Fitting a helical minibinder to ribosomal protein bS6

The site on small ribosomal subunit protein bS6 poses a mixed chemical problem. Its strands present aliphatic and aromatic side chains beside charged ones, with loops at the edges. A binder must shield the oily patches from water without stranding polar groups that need hydrogen-bond partners.

Target sequence: MEKVMNSYESLFIVDLSNGEDAAKETVTKFTTLIAENGEIIDVADWGKRHLAYPINDMNEGYYTVVTFKAPADFIAELDRLFNIDEAIMRKLVIRLEHEPTAKPAVAEPIAEAAEETAEAPVAAEAAADAE

Starting binder, 83 residues: SSSLTAEEILKKAEREIDKLLEEAEKNPDDSSSKFSKLLEIYFSATDEIENNDEDSPKEKEEALKKLDKMFDKALEALKKIFQ

Co-folded model of the target and the binder:
């Protein structure tokens, strides 16, 4: 039986108390886990950002957003592994109701907004549609 | 940039978050990253508040607290929209 693949987006924030290299190892751990159990569509590496207020007494966190496809039963395992990893300060997974489609949202002039902010998040939207 | 106060920056961020959430509800098959769009709004507002010359450090601190609450509420709203 083939497993049904659903689309998901996850935000997770990694603790920087052990340095940026350790945080990148944690990011790689979870992106590798996702790639082994599904298909990564996009990884938006926001990197190290200061926190407006401390989370668990930390002033900085390492922010990553992953868009991926996976079987639903993997999501419970992903959530479990997020919960037991002490380096994860915050995590959230949402199930997307859609598959990437050719240019569904491009009617809006996203390129004009991206012109003011030439950052990675626009690339995620373009990667979903720009082929 | 312009000399926006922290309160003006918060109102701008609130409008942008409300638009993001409204668009997410209306276009659930939009492939764009919702978390990345939210992070863009949040980090832009944080930078603007920290860098403005109109407000005292205490006013900036209070504004950043409000911004964090807006961010947390936006995360919960996205979770509710997409389960």
């Amino acid at each position: 039986m083939e497993k049904v693949m659903n689309s998901y987006e996850s935000l997770f924030i990694v603790d920087l108390s052990n340095g940026e290299d350790a945080a990148k190892e944690t990011v790689t751990k979870f992106t590798t886990l996702i790639a082994e159990n599904g298909e990564i569509i996009d990884v938006a590496d926001w990197g190290k950002r200061h926190l407006a207020y401390p989370i668990n007494d930390m002033n900085e966190g390492y922010y990553t957003v992953v868009t991926f496809k996976a079987p639903a039963d993997f999501i419970a395992e992903l959530d479990r592994l997020f919960n037991i990893d002490e380096a994860i300060m915050r995590k959230l997974v949402i199930r997307l109701e859609h598959e990437p489609t050719a240019k569904p949202a491009v009617a809006e002039p996203i390129a004009e907004a991206a012109e003011e902010t030439a950052e990675a998040p626009v690339a995620a939207e373009a990667a979903a549609d720009a082929e | 940039s312009s000399s926006l106060t922290a309160e003006e920056i918060l109102k701008k961020a609130e409008r942008e978050i409300d638009k993001l959430l409204e668009e997410a509800e209306k276009n659930p098959d939009d492939s764009s990253s919702k978390f990345s769009k939210l992070l863009e709004i949040y980090f832009s507002a944080t930078d603007e508040i920290e860098n403005n010359d109109e407000d005292s450090p205490k006013e900036k601190e209070e504004a950043l607290k409000k911004l964090d609450k807006m961010f947390d509420k936006a995360l919960e709203a996205l979770k509710k929209i997409f389960q």

Nothing here is measured in a laboratory: every structure and every effect on binding is a computed prediction. At each step, a script mutates the binder, and the variant is compared with the working design, the best one so far.

1. Q: p.Pro28Glu + p.Asp30Lys: keep or toss, binding-wise? A: Either would do; predicted binding is about the same, so the working design stays. Both positions lie in a binder loop. Pro28 only grazes the target's Glu97, Asp30 has no lasting partner, and neither new charge finds one. The binder shifts and its Leu64 leaves the target's Tyr53, at no evident cost.

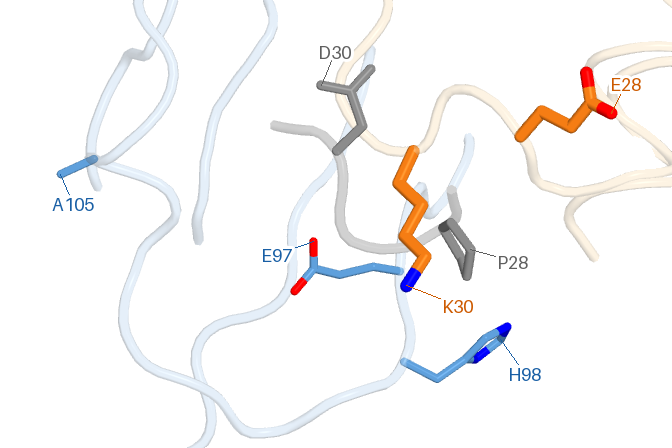
Binder mutations p.Pro28Glu + p.Asp30Lys near target Glu97, His98 and Ala105, with old side chains gray, new ones orange and target residues blue. In every panel, a dashed line is a polar contact in that particular model; the text follows the consensus of the predictions, so the two can differ.

2. Q: What is the predicted binding consequence of p.Ser36Met + p.Phe43Tyr + p.Asp72Glu? A: Decline, and a large one; the variant is dropped. In the binder's second helix, Ser36 rests against the target's Trp46, and Phe43 against its Trp46, Arg49 and Tyr63. Asp72, in the third helix, skims the target's Arg90. The variant cannot be placed reliably. Added bulk around the tryptophan may crowd a close fit, but no single mutation can be blamed.

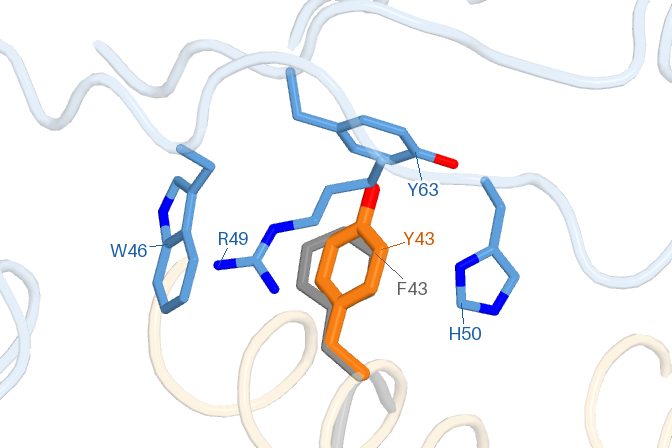
Binder mutation p.Phe43Tyr, overlaid on the earlier design's pose, with target Trp46, Arg49, His50 and Tyr63.

3. Q: Does p.Asp30Pro + p.Glu40Gln + p.Glu50Phe compromise predicted binding relative to the working design? A: No, it roughly matches it, and is not adopted. In a shifted pose, the loop's Pro30 reaches the target's Leu96, and the second helix's Phe50 reaches its Ala52 and Tyr53; neither predecessor had a regular partner. Gln40 lies against the target's Trp46 as Glu40 did, suggesting that this contact needs no charge. The added nonpolar contacts bring no net gain.

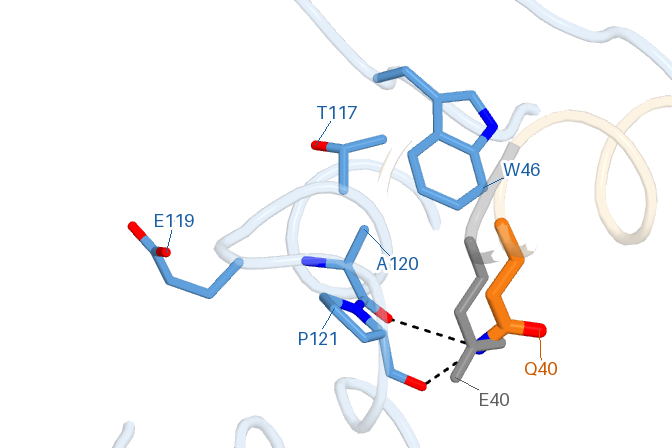
Binder mutation p.Glu40Gln with target Trp46, Thr117, Glu119 and Pro121.

4. Q: Would p.Lys34Tyr + p.Glu40Asp be expected to raise or lower binding? A: Neither, most likely, so the working design stands. Position 34, at the start of the second helix, keeps its hydrogen bond to the target's Glu9, understandably for a backbone bond. The new ring also covers the target's Ile94 and Leu96, while the shorter Asp40 still meets its Trp46. The binder moves, bringing its Asp68 against the target's Tyr53.

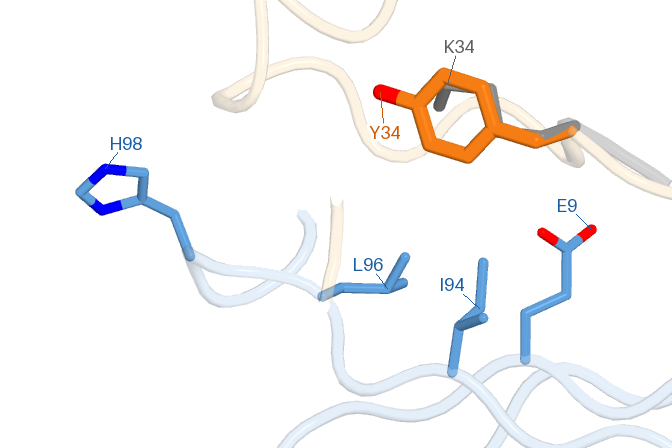
Binder mutation p.Lys34Tyr with target Glu9, Ile94, Leu96 and His98.

5. Q: p.Leu39Asn + p.Glu61Pro + p.Asp68Leu: keep or toss? A: Toss; predicted binding worsens greatly. Leu39, in the second helix, lies against the target's Trp46 and Tyr63. In the third helix, Glu61 touches the target's Tyr53 and hydrogen-bonds to it through the backbone, while Asp68 has no consistent contact. No trustworthy arrangement emerges for the variant. A polar amide is a poor substitute for leucine against aromatic rings, and proline can disrupt a helix, so either could be responsible.

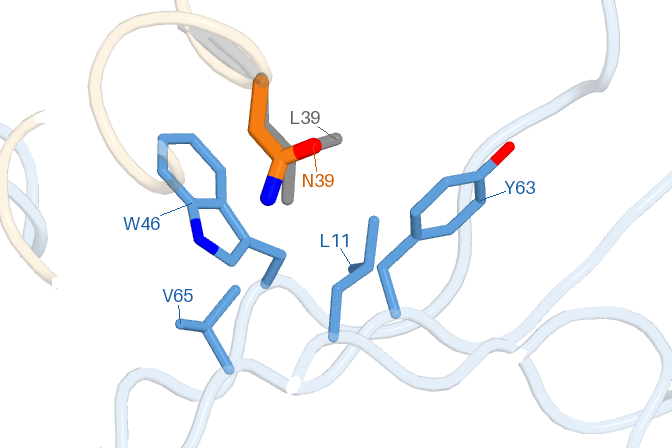
Binder mutation p.Leu39Asn, superimposed on the earlier design's pose, with target Leu11, Trp46, Tyr63 and Val65.

6. Q: What verdict describes the predicted effect of p.Leu64Met + p.Lys65Phe on binding? A: Negligible, and the pair is set aside. Both sit in the third helix. As the binder shifts, Met64 meets the target's Ala52, whereas Leu64 met its Tyr53, apparently an even exchange. Phe65 stays clear of the target, as Lys65 did, so its ring covers nothing there.

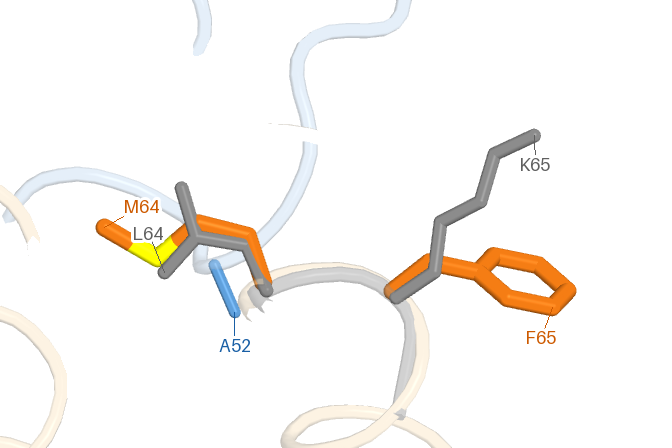
Binder mutations p.Leu64Met + p.Lys65Phe near target Ala52, with the old binder overlaid on the new pose.

7. Q: Does p.Asp29Phe + p.Ser31Gly compromise predicted binding? A: No, it comes out about level, and the working design stays. In the binder's loop, Asp29 brushes the target's His98 and Ser31 its Pro100. Now Phe29 lies against the target's Glu97 and His98, and Gly31 forms a backbone-to-backbone hydrogen bond with its Thr101. Binder Pro28 settles against target Glu97, while binder Leu64 loses target Tyr53. These loop contacts may be too exposed to add much.

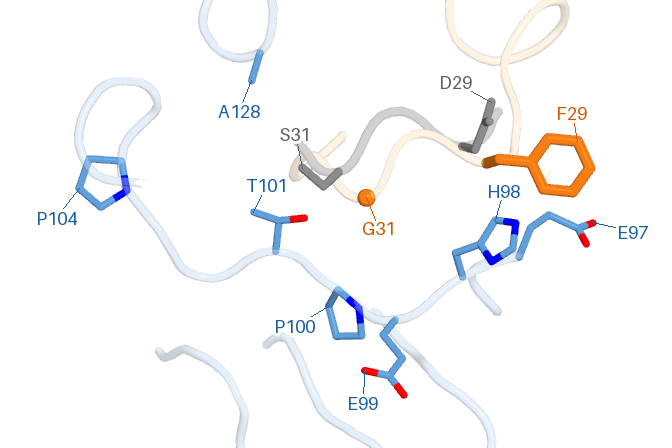
Binder mutations p.Asp29Phe + p.Ser31Gly with target Glu97, His98, Pro100 and Thr101.

8. Q: Should p.Ser32Thr + p.Glu40Arg + p.Leu75Lys raise or lower binding? A: Lower it sharply, by prediction, so the variant is dropped. Ser32, in the loop, has no regular partner, and Glu40 borders the target's Trp46. Leu75, in the third helix, nestles among the target's Leu11, Arg90 and Leu92. The variant has no dependable placement. Lys75 is a plausible culprit, since it would put positive charge beside leucines and an arginine, but it is not tested alone.

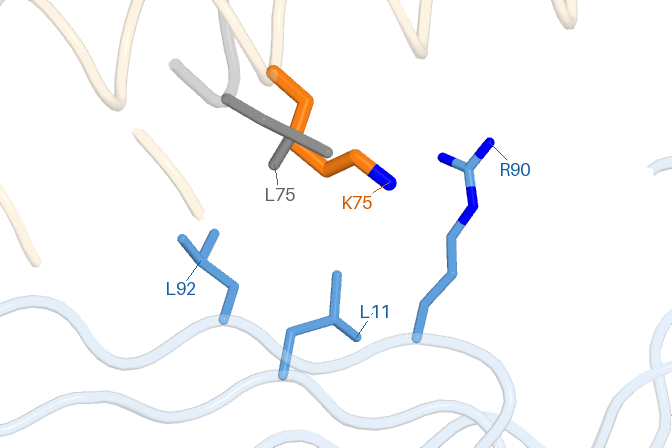
Binder mutation p.Leu75Lys with target Leu11, Arg90 and Leu92.

9. Q: p.Lys37Ser + p.Phe82Ile: keep or toss? A: Toss; binding is predicted to be much weaker. Position 37, in the second helix, does not engage the target with either side chain. Phe82, ending the third helix, covers the target's Ile94, but Ile82 meets its Arg95 instead. The binder shifts, and its Asp68 replaces Leu64 against the target's Tyr53. Losing the broad ring probably matters, although Ser37 could contribute by weakening its own helix.

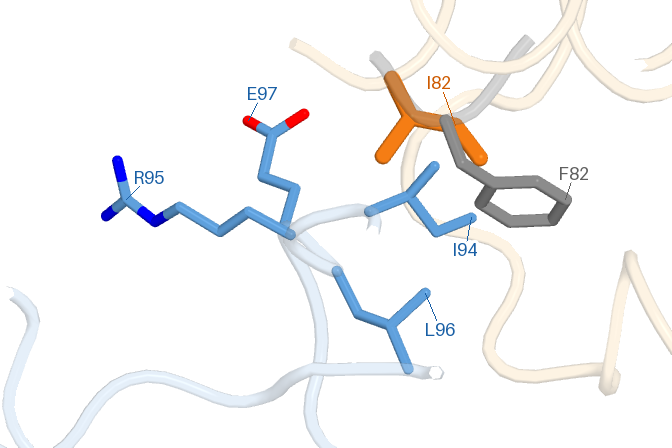
Binder mutation p.Phe82Ile with target Ile94, Arg95, Leu96 and Glu97.

10. Q: How does p.Asp30Thr + p.Lys34Arg + p.Phe82Glu affect predicted binding? A: Decline; it is not carried forward. Thr30, like Asp30, finds no partner. Arg34 keeps the backbone bond to the target's Glu9 and reaches its Ile94. Glu82 also touches that isoleucine, but offers a carboxylate where phenylalanine offered a nonpolar face. In the altered pose, binder Asp68 gains target Ala52 and binder Leu64 loses target Tyr53. Together with step 9, this suggests that position 82 prefers its ring.

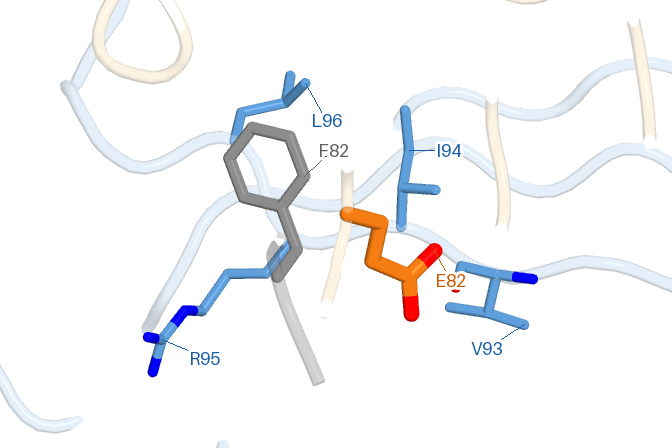
Binder mutation p.Phe82Glu with target Val93, Ile94, Arg95 and Leu96.

11. Q: Does p.Ser36Asn + p.Glu40Ala compromise predicted binding? A: No, it improves it, and becomes the working design. Ser36 simply touches the target's Trp46, whereas Asn36 hydrogen-bonds to it and also reaches its Val65. One helical turn along, Ala40 largely gives up the glutamate's contact with that tryptophan. The binder resettles, loosening its Leu64 from target Tyr53 and its Lys79 from target Leu92. A compact amide may suit position 36 better than the methionine of step 2, though both come with other mutations.

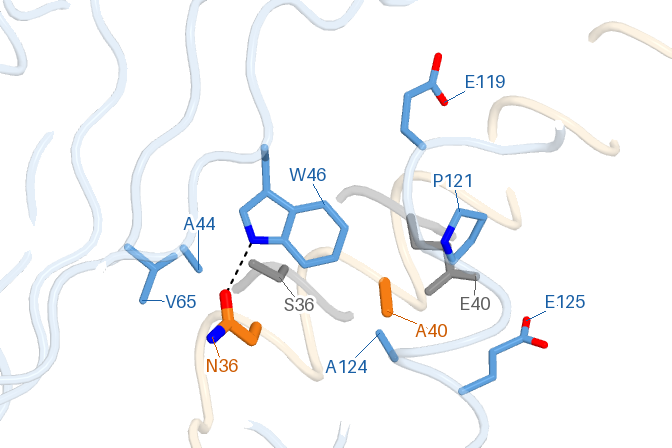
Binder mutations p.Ser36Asn + p.Glu40Ala with target Ala44, Trp46 and Val65.

12. Q: Would p.Glu22Ser + p.Lys26Asn + p.Lys79Val be expected to raise or lower binding? A: Raise it, most likely, and all three are carried forward. Positions 22 and 26, in the first helix, have no lasting target contact before or after. In the third helix, Lys79 only grazes the target's Leu92 and Ile94, while Val79 sits firmly against Leu92. A compact hydrocarbon beside leucine is the simplest explanation, although indirect effects from the other two remain possible.

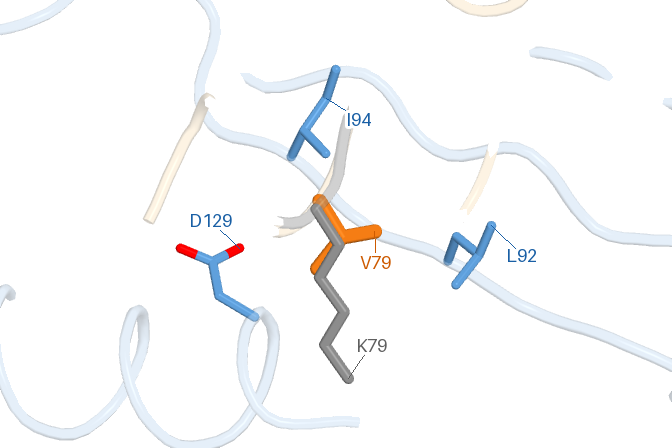
Binder mutation p.Lys79Val with target Leu92 and Ile94, the old binder superimposed on the new pose.

13. Q: p.Leu78Ile + p.Gln83Arg: keep or toss? A: Toss; predicted binding worsens. In the third helix, Ile78 makes fuller contact with the target's Ile94 than Leu78 did, and the binder shifts. The terminal residue stays free of the target as either glutamine or arginine. These contacts do not explain the decline.

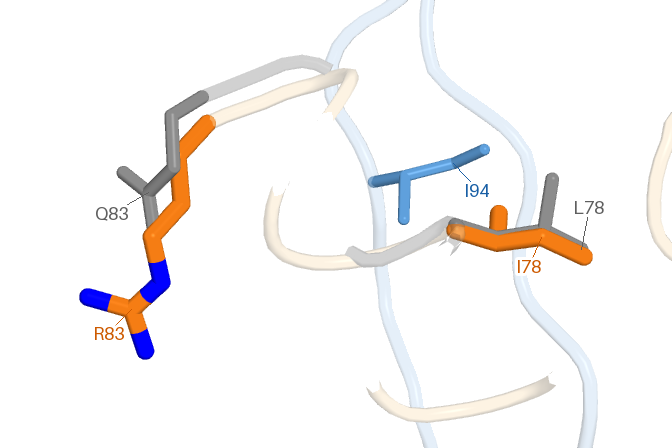
Binder mutations p.Leu78Ile + p.Gln83Arg near target Ile94, with the old binder overlaid on the new pose.

14. Q: Which word sums up the predicted binding effect of p.Lys12Leu + p.Glu16Leu + p.Asp68Gly? A: Improvement; this becomes the working design. Lys12 and Glu16, in the first helix, have no regular partners. The leucines meet a target helix, Leu12 at its Ile110, Ala113 and Ala114, and Leu16 at its Pro109, Ile110 and Ala113. Gly68 surrenders the contact and hydrogen bond that Asp68 by now makes with the target's Tyr53, merely skimming that loop. In the new pose, binder Leu4 reaches target Ala114, and binder Asp29 and Ser31 hydrogen-bond to target His98 and Thr101, respectively. Burying the nonpolar helix face plausibly drives the gain, though no mutation is isolated.

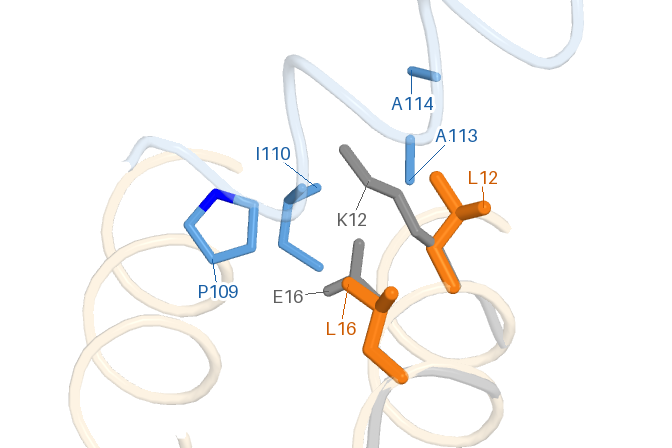
Binder mutations p.Lys12Leu + p.Glu16Leu with target Pro109, Ile110, Ala113 and Ala114.

15. Q: Does p.Ser32Gly + p.Lys37Ala + p.Glu48Leu compromise predicted binding? A: No, it about matches the working design, which stays. Position 32 trades a faint contact with the target's Thr101 for one with its Lys103, and Ala37 newly brushes its Ala105. In the second helix, Leu48 lies against the target's Ile110 as Glu48 did. Any benefit from the oilier side chain may be offset by lost hydrogen bonds, from binder Ser31 and Ser44 to the backbone of target Thr101 and Ile110, respectively.

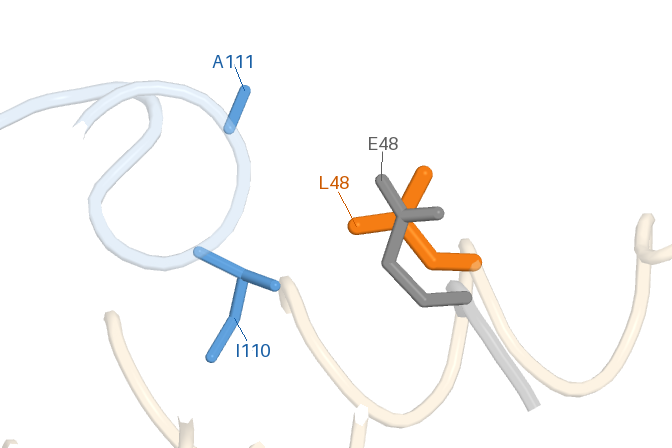
Binder mutation p.Glu48Leu with target Ile110 and Ala111.

16. Q: Would p.Ser32Gly + p.Lys34Tyr + p.Lys73Arg be expected to raise or lower binding? A: Neither, most likely, so it is not adopted. Gly32 grazes the target's Glu9 and Leu96 instead of its Thr101. Tyr34 keeps the lysine's links to the target's Glu9 and Ile94 and adds its Leu96. Position 73, in the third helix, remains unengaged. Binder Asn36 gains a backbone hydrogen bond to target Glu9, but binder Ser33 loses its bond there and Ser31 its bond to target Thr101. Gains and losses appear to cancel.

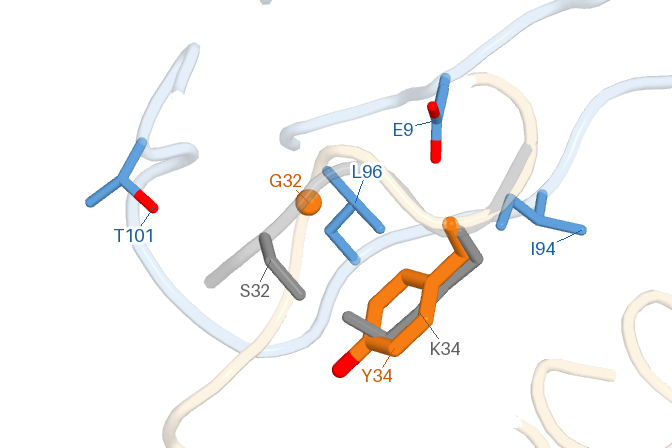
Binder mutations p.Ser32Gly + p.Lys34Tyr with target Glu9, Ile94, Leu96 and Thr101.

The best design overall comes from step 14 and carries p.Lys12Leu + p.Glu16Leu + p.Glu22Ser + p.Lys26Asn + p.Ser36Asn + p.Glu40Ala + p.Asp68Gly + p.Lys79Val. It is predicted to bind far better than the starting design, with a confidently modelled interface.

Final sequence: SSSLTAEEILKLAERLIDKLLSEAENNPDDSSSKFNKLLAIYFSATDEIENNDEDSPKEKEEALKKLGKMFDKALEALVKIFQ

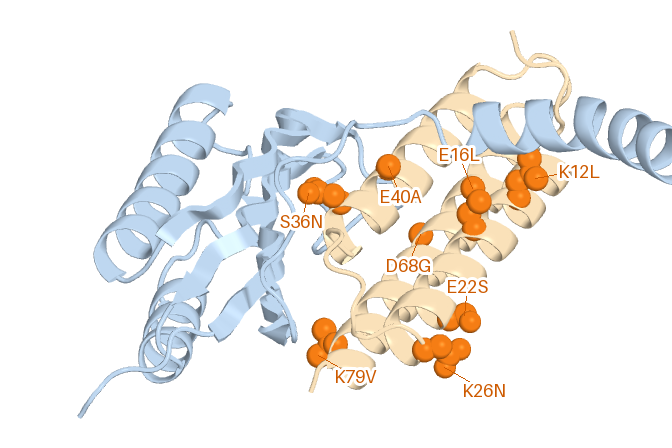
The whole final complex, with the target pale blue, the binder pale orange and side chains that differ from the start as orange spheres.

The predictions favor a binder that covers the target's strands with nonpolar side chains. Binder Phe35 spans the patch around target Leu11, Val65, Leu92 and Ile94, supported by aliphatic Leu75 and Val79 and aromatic Phe82. Binder Leu39 and Phe43 cover target Trp46 and Tyr63. Leucines at binder positions 12 and 16, helped by a small alanine at 40, receive the target helix running from Pro109 to Ala114.

They also favor polar groups with definite partners. Binder Ser33 and the backbone at 34 and 35 hold target Glu9, while binder Asn36 bonds to target Trp46. Binder Asp72 hydrogen-bonds to target Tyr53 and forms a salt bridge with target Arg90.

Although grouped mutations leave individual blame uncertain, the predictions argue against charge at binder positions 75 and 82, losing the ring at 82, a polar residue at 39, proline within the third helix, and extra bulk at 36 and 43. Added contacts at the rim, such as those from binder Phe29, Tyr34 or Phe50, come with no predicted gain.